# Swaps in a nanobody against XisI

The target was the XisI protein from Roseofilum.

Target sequence: MATLEHLRSAVIQILEELYHYNTSRQEKDVFSEIILDKERDHYLLLDVGWKGKQYIYDSFIHMDIKDGKIWVQRNFTDVDLGEKLAAMGVKKQDIVLGLHSPFIRQFSDYGGV

Starting nanobody, numbered sequentially along the chain: QVQLVESGGGLVRPGGSLRLSCAASGSDFDIYAMGWYRQAPGKQRELVARITAVGTPLYADSVKGRFTISRDNAKNAVYLQMNSLKPEDTAVYYCNADRLFNPSENYWGQGTQVTVSS

Structure prediction before any mutation:
Amino acid sequence: MATLEHLRSAVIQILEELYHYNTSRQEKDVFSEIILDKERDHYLLLDVGWKGKQYIYDSFIHMDIKDGKIWVQRNFTDVDLGEKLAAMGVKKQDIVLGLHSPFIRQFSDYGGV
Amino acid sequence: QVQLVESGGGLVRPGGSLRLSCAASGSDFDIYAMGWYRQAPGKQRELVARITAVGTPLYADSVKGRFTISRDNAKNAVYLQMNSLKPEDTAVYYCNADRLFNPSENYWGQGTQVTVSS
Repeated sequence: MATLEHLRSAVIQILEELYHYNTSRQEKDVFSEIILDKERDHYLLLDVGWKGKQYIYDSFIHMDIKDGKIWVQRNFTDVDLGEKLAAMGVKKQDIVLGLHSPFIRQFSDYGGV
Repeated sequence: QVQLVESGGGLVRPGGSLRLSCAASGSDFDIYAMGWYRQAPGKQRELVARITAVGTPLYADSVKGRFTISRDNAKNAVYLQMNSLKPEDTAVYYCNADRLFNPSENYWGQGTQVTVSS
């Protein structure tokens, strides 16, 4: 069983790597922001700014840790967060695809709370 | 393409130490996250330690405080210092290189045996 500190380290490491990738490719008036709330275990990566006339405010990755499990609440990237977390030593049963309904989760290899 | 060669395995008594090395050749080493994984007979391969391209480490709970991962980008090498070894650390240890945002770039070495026995 992975400790809470291990779960936090895995989530933070993924977000930091994606943050650095995004900021190297960022559009002129759109900025990525990384949010690490270690007190309440909310972890976000979002874009804020302007693309031409369009205002951008988009949290494209959101993960929480609750009750010893990592909840993938939003993933608008091509990265398979579940498989990456598993490769970093998080058991699949401790990964919850929160962006899927509880019914849909029953058919995955991940946890179904 | 990246090729990885592990070394430094062997037989050691409980409480002893070993230092594993992984030499990388081929593509640019400094863009990869590097890792050590291990597999004991009849068990699945599991993470031991991972270090990002910029040097941030991550350890499995079972080895935290006993093992230290480090990298030397000038020598294209990653190391695993293993202290206070226990019989349950007995496994084949594999070096890994990956890139989070490019999933097709995931490379493995052939492994080095570590045996901890009295």

All structures and outcomes here were computed from models of the binding interface, not measured.

## Step 1: R to N at position 50, T to I at 52, L to V at 58

In the binder's CDR2, R50 formed a hydrogen bond to target Q13 and a salt bridge to E17, and lay against M88. Binder T52 touched target Q13 and E17, while L58 rested on target H6, S9 and M88.

Predicted affinity was lower, and the variant could not be placed reliably. Losing the arginine's charge and reach may have contributed.

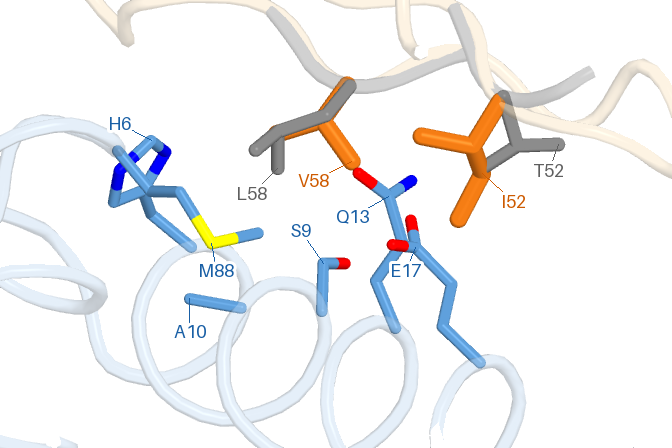
The swaps at binder positions 58 and 52 on the earlier pose, near target H6, Q13, E17 and M88, with old side chains gray, new ones orange and target residues blue. These views use one predicted model apiece and draw its polar contacts as dashes; the text goes by what most predictions agree on, which may be fewer bonds.

## Step 2: D to V at position 98, P to I at 103, N to G at 106

In CDR3, binder P103 grazed target K84, while D98 and N106 had no lasting partner.

This was a poorer predicted binder, with an uncertain pose. Lost contacts hardly explained it, so the loop's shape may have changed.

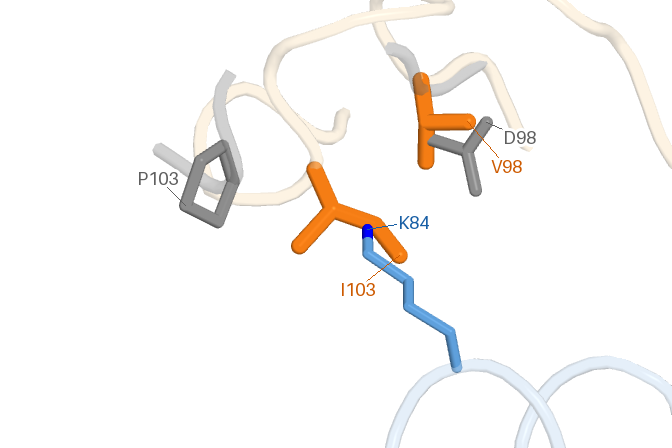
The swaps at binder positions 103 and 98 on the earlier pose, beside target K84.

## Step 3: R to Y at position 50, T to H at 52

Binder R50 and T52 both met target Q13 and E17.

Predicted affinity fell, and no dependable pose emerged. Two rings may have crowded this stretch of target helix.

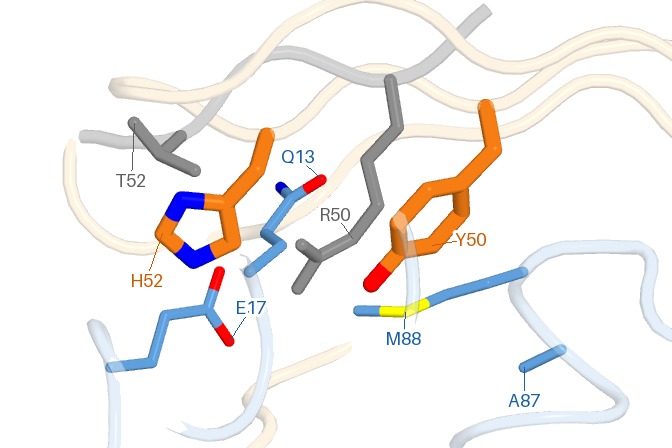
The swaps at binder positions 50 and 52, near target Q13, E17 and M88.

## Step 4: L to F at position 58, P to Q at 103

Binder L58 sat against target H6, S9 and M88, and P103 brushed target K84.

The pair made a poorer predicted binder without a clear placement. Either a bulky ring or a loosened CDR3 could have been responsible.

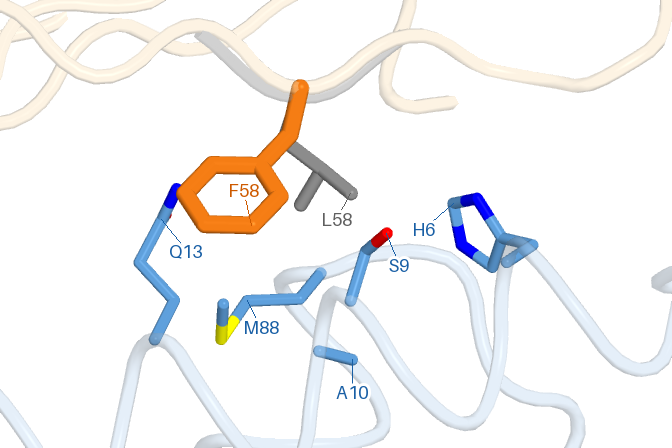
The swap at binder position 58 on the earlier pose, near target H6, S9 and M88.

## Step 5: R to N at position 50, L to Y at 58, Y to N at 59

Binder R50 and L58 shared target M88, and the backbone of binder Y59 hydrogen-bonded to target H6.

Predicted affinity was again lower and the pose unresolved. Backbone bonds need no particular side chain, so suspicion fell more on positions 50 and 58.

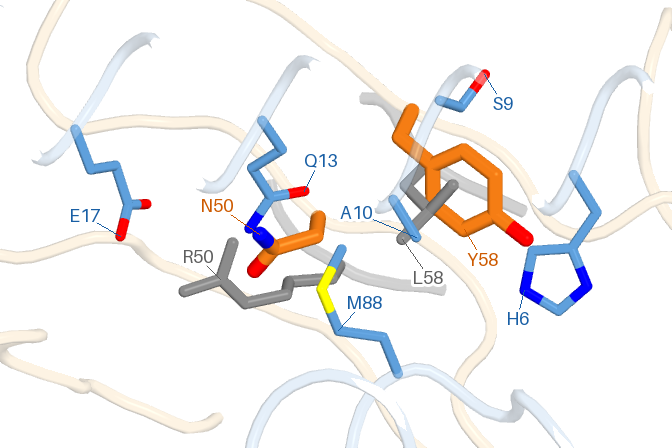
The swaps at binder positions 58 and 50, near target H6, Q13, E17 and M88.

## Step 6: A to V at position 53, R to A at 99

Binder A53, in CDR2, had no regular contact, and R99, in CDR3, skimmed target K84.

This was a better predicted binder and became the baseline. Binder V53 just reached target H20, and A99 still skimmed K84. The backbone of binder P57 gained a hydrogen bond to target Q13, while R50 lost its own. Removing a positive charge near K84 may have helped, though neither swap was tried alone.

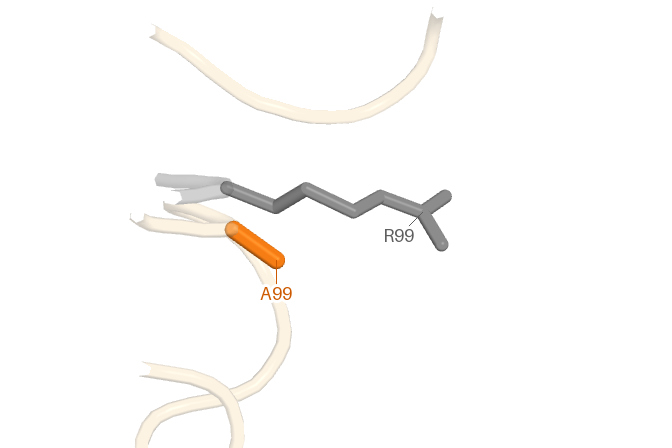
The swap from R to A at binder position 99.

## Step 7: L to N at position 58, F to L at 101

Binder L58 now touched target H6 and M88, and F101, in CDR3, leaned on target Y21.

Predicted affinity dropped sharply, with no trustworthy pose. The swaps probably sacrificed both a hydrophobic contact and an aromatic pairing.

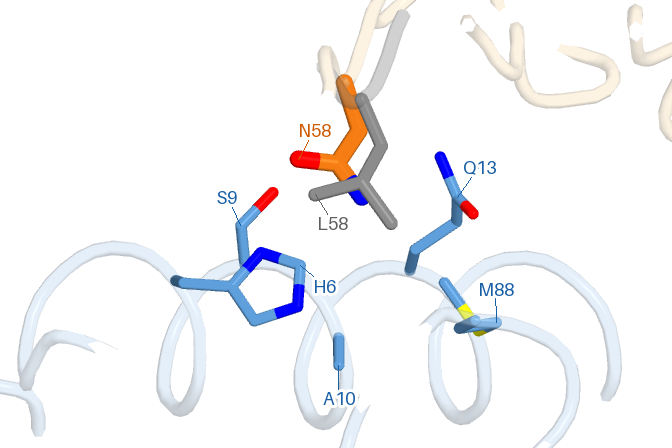
The swap at binder position 58, near target H6 and M88.

## Step 8: L to Y at position 58

This swap alone replaced the leucine lying against target H6 and M88.

The result was a much poorer predicted binder whose placement was uncertain. The site seemingly suited a compact, branched hydrocarbon better than a long ring with a polar tip.

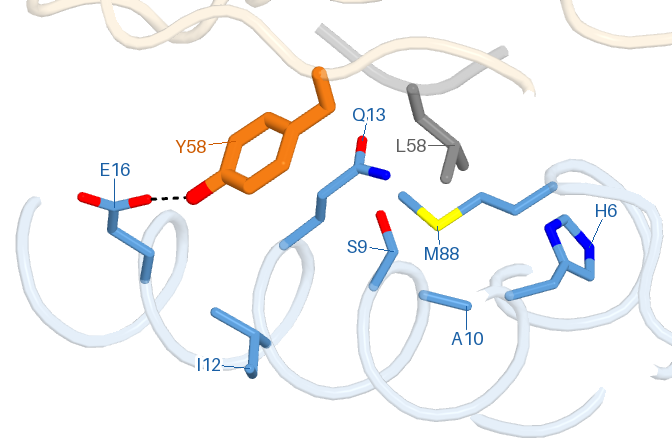
Tyrosine at binder position 58, near target H6, S9, Q13 and M88.

## Step 9: T to A at position 56, L to D at 58, P to L at 103

Binder T56, in CDR2, touched target Q13, L58 met target H6 and M88, and P103 grazed target D78.

Predicted affinity was far lower, and the model settled on no pose. Burying a charge against methionine was one plausible cost.

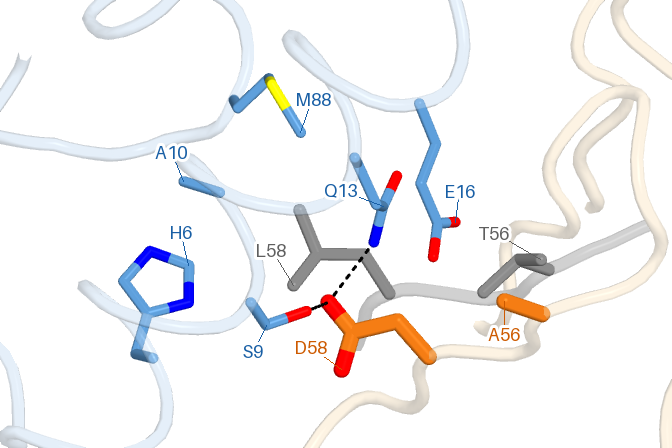
The swaps at binder positions 58 and 56, near target H6, Q13 and M88.

## Step 10: V to R at position 54

Binder V54, in CDR2, rested against target H20.

Predicted affinity was essentially unchanged, and the baseline stayed. The arginine kept that contact and hydrogen-bonded to H20, while binder R50 and the T56 backbone regained bonds to target Q13. The cost of ordering a flexible side chain may have offset these gains.

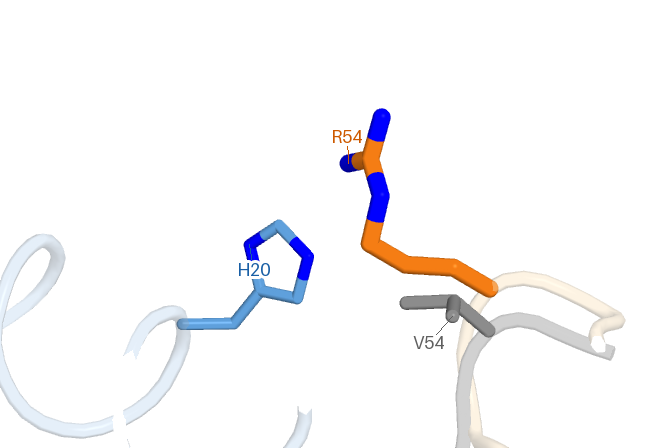
Arginine at binder position 54, beside target H20.

## Step 11: V to L at position 54

The same valine, against target H20, gave way to a longer hydrophobic side chain.

Predicted affinity rose, making this the baseline. Binder L54 stayed on target H20. The bonds to target Q13 returned as with arginine, but binder T56 also hydrogen-bonded to target E16. Leucine may have seated CDR2 better along the helix.

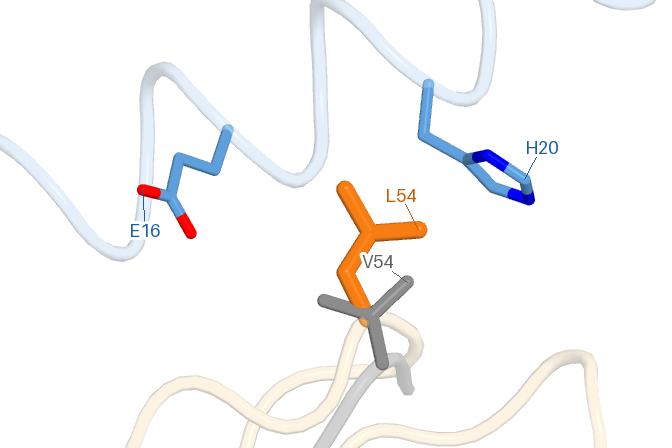
Leucine at binder position 54, near target E16 and H20.

## Step 12: R to Y at position 50, T to R at 56, Y to L at 59

Binder R50 engaged target Q13, E17 and M88. Binder T56 bonded to target Q13 and E16, and the Y59 backbone to target H6.

This was a far poorer predicted binder with no reliable pose. The swaps probably dismantled much of CDR2's polar network.

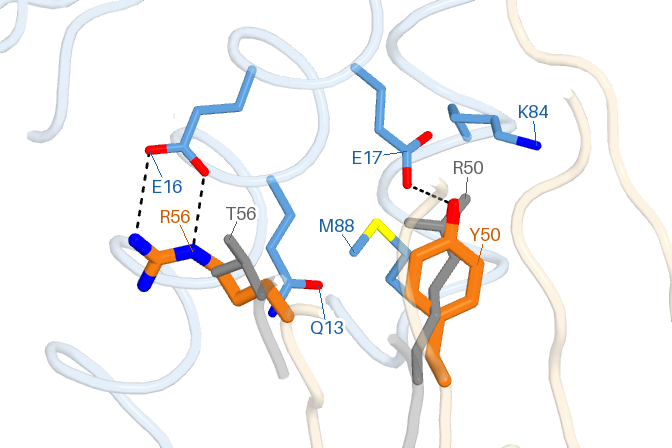
The swaps at binder positions 50 and 56, near target Q13, E16 and E17.

## Step 13: T to S at position 56, L to T at 58

Binder T56 bonded to target Q13 and E16, while L58 covered target H6, S9, Q13 and M88.

Predicted affinity fell steeply, leaving the placement in doubt. Serine kept a hydroxyl, so lost hydrophobic bulk seemed the likelier cause.

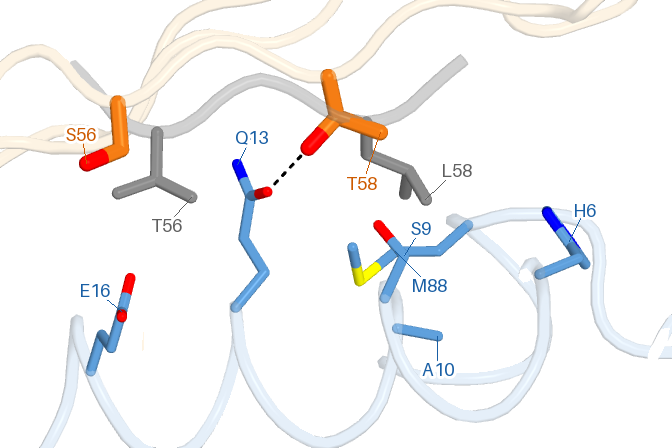
The swaps at binder positions 58 and 56, near target H6, Q13, E16 and M88.

## Step 14: R to K at position 50, Y to I at 59, F to L at 101

Binder R50 bridged target Q13 and E17, the Y59 backbone held target H6, and F101 lay on target L18 and Y21.

A much poorer predicted binder resulted, without a convincing pose. Keeping charge at 50 and hydrophobicity at 101 was not enough, perhaps because shape mattered too.

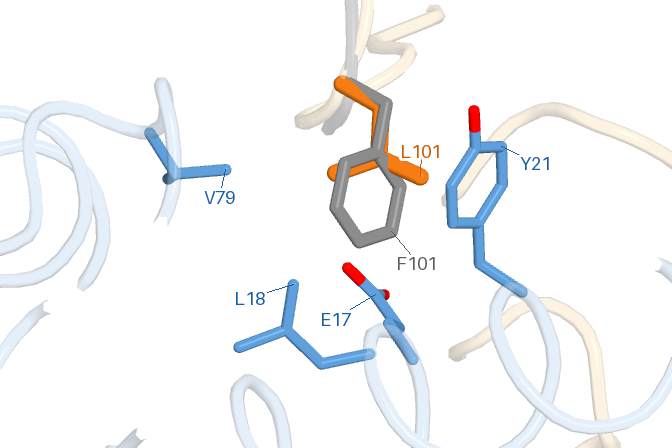
The swap at binder position 101 on the earlier pose, near target L18 and Y21.

## Step 15: N to S at position 102

Binder N102, in CDR3, had no persistent target contact.

Predicted affinity held about level, and the swap was not kept. Serine found no partner either, which suggested a position with little role at the interface.

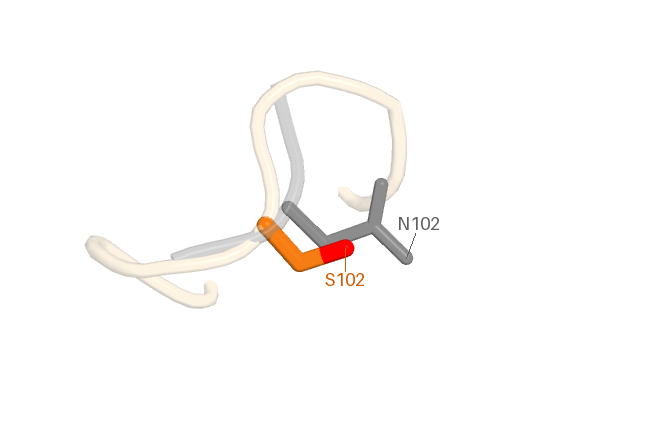
The swap from N to S at binder position 102.

## Step 16: A to Y at position 99, L to W at 100, N to S at 102

Binder A99 brushed target K84, L100 sat among target E17, L18, V79 and K84, and N102 had no partner.

Predicted affinity was much higher, and all three swaps entered the baseline. Binder W100 met target I14, E17, V79 and K84, while Y99 lightly touched target Y21 and R25. Binder T52 gained a hydrogen bond to target E16, and the V53 backbone one to E17. Binder R50 lost its salt bridge, and framework Y37 its bond to the target's A87 backbone. The larger rings probably filled the space between helices better, since S102 alone had changed little.

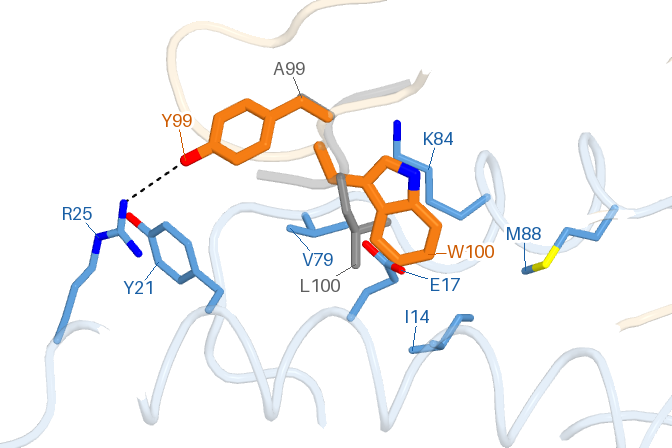
The swaps at binder positions 100 and 99, near target I14, Y21, V79 and K84.

## Step 17: T to D at position 56, Y to L at 99, F to D at 101

Binder T56 bonded to target Q13 and E16, Y99 skimmed target Y21 and R25, and F101 covered target L18, Y21 and V79.

This made a far poorer predicted binder. Binder D56 sat close to the like charge of target E16, D101 hydrogen-bonded to target Y21, and L99 grazed target K84. Repulsion and lost aromatic surface probably outweighed binder R50's restored salt bridge.

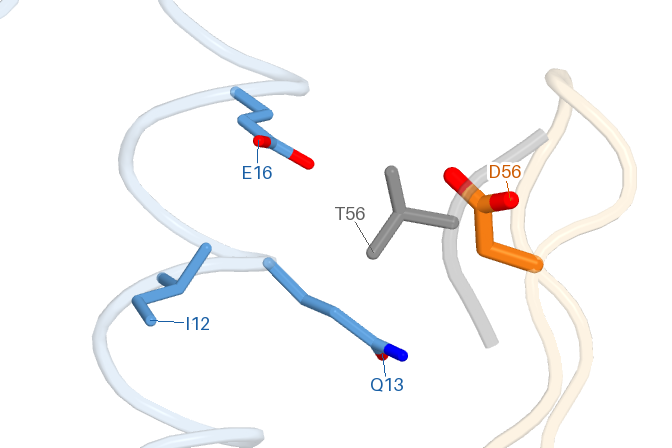
Aspartate at binder position 56, near target Q13 and E16.

## Step 18: Y to S at position 99

Binder Y99 made only light contact with target Y21 and R25.

Predicted affinity was far lower. Serine had no stable partner, binder V53 lost its backbone bond to target E17, and L54 left target H20, although binder D98 gained a salt bridge to target K84. The tyrosine's own contacts seemed too slight to explain this, so it may have steadied the whole pose.

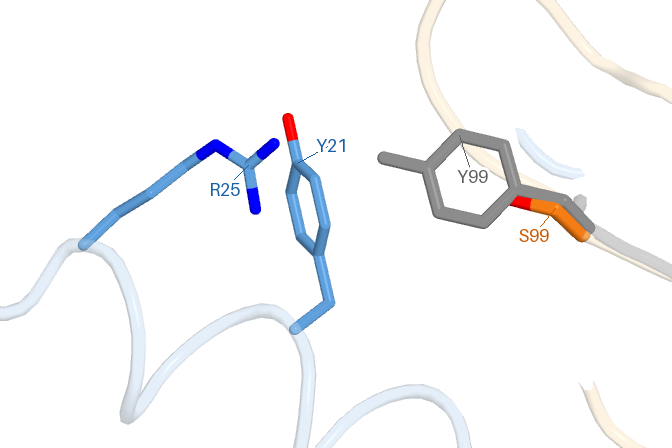
Serine at binder position 99, with target Y21 and R25.

## Step 19: L to R at position 54, P to T at 57

Binder L54 lay across target E16, Y19 and H20, and P57, also in CDR2, brushed target Q13.

The variant was a poorer predicted binder. Binder R54 touched and hydrogen-bonded to target H20 but left E16 and Y19, while T57 still brushed Q13. Binder T52 and V53 lost their bonds to target E16 and E17, though R50's salt bridge returned. Narrower coverage or the missing proline may have shifted CDR2.

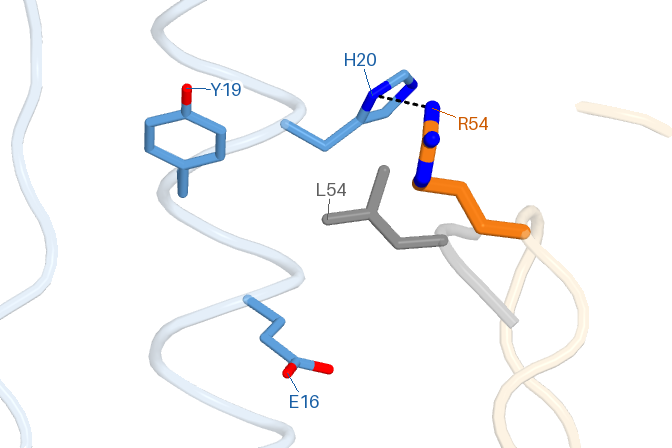
Arginine at binder position 54, near target E16, Y19 and H20.

## What the predictions favored

The best design came from step 16 and carried V53, L54, Y99, W100 and S102. It was a far better predicted binder than the start, with a confidently modelled interface.

Final sequence: QVQLVESGGGLVRPGGSLRLSCAASGSDFDIYAMGWYRQAPGKQRELVARITVLGTPLYADSVKGRFTISRDNAKNAVYLQMNSLKPEDTAVYYCNADYWFSPSENYWGQGTQVTVSS

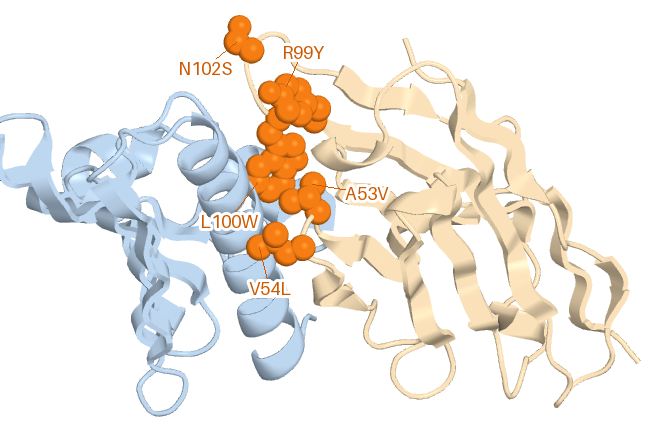
The final complex, with the target pale blue, the binder pale orange and the changed side chains as orange spheres.

Along the target's first helix, the predictions favored leucine at binder position 58, against target H6, S9, A10, Q13 and M88, and leucine at 54, against target E16, Y19 and H20. Binder T52 and T56 supplied small hydrogen-bonding side chains for target E16, with R50 bonding to Q13. Every variant replacing R50 fared worse, though always alongside other swaps. Binder D61 and K64 added framework contacts to target T3 and E5, and neither was varied.

In CDR3, the predictions favored aromatics: W100 against target I14, V79 and K84, F101 against target L18, Y21 and V79, and Y99 at the edge. The clearest things to avoid were tyrosine at binder position 58 and serine at 99, each costly alone. Acid beside target E16 and trading hydrophobic coverage for a hydrogen bond also looked unfavorable, on evidence from combined swaps.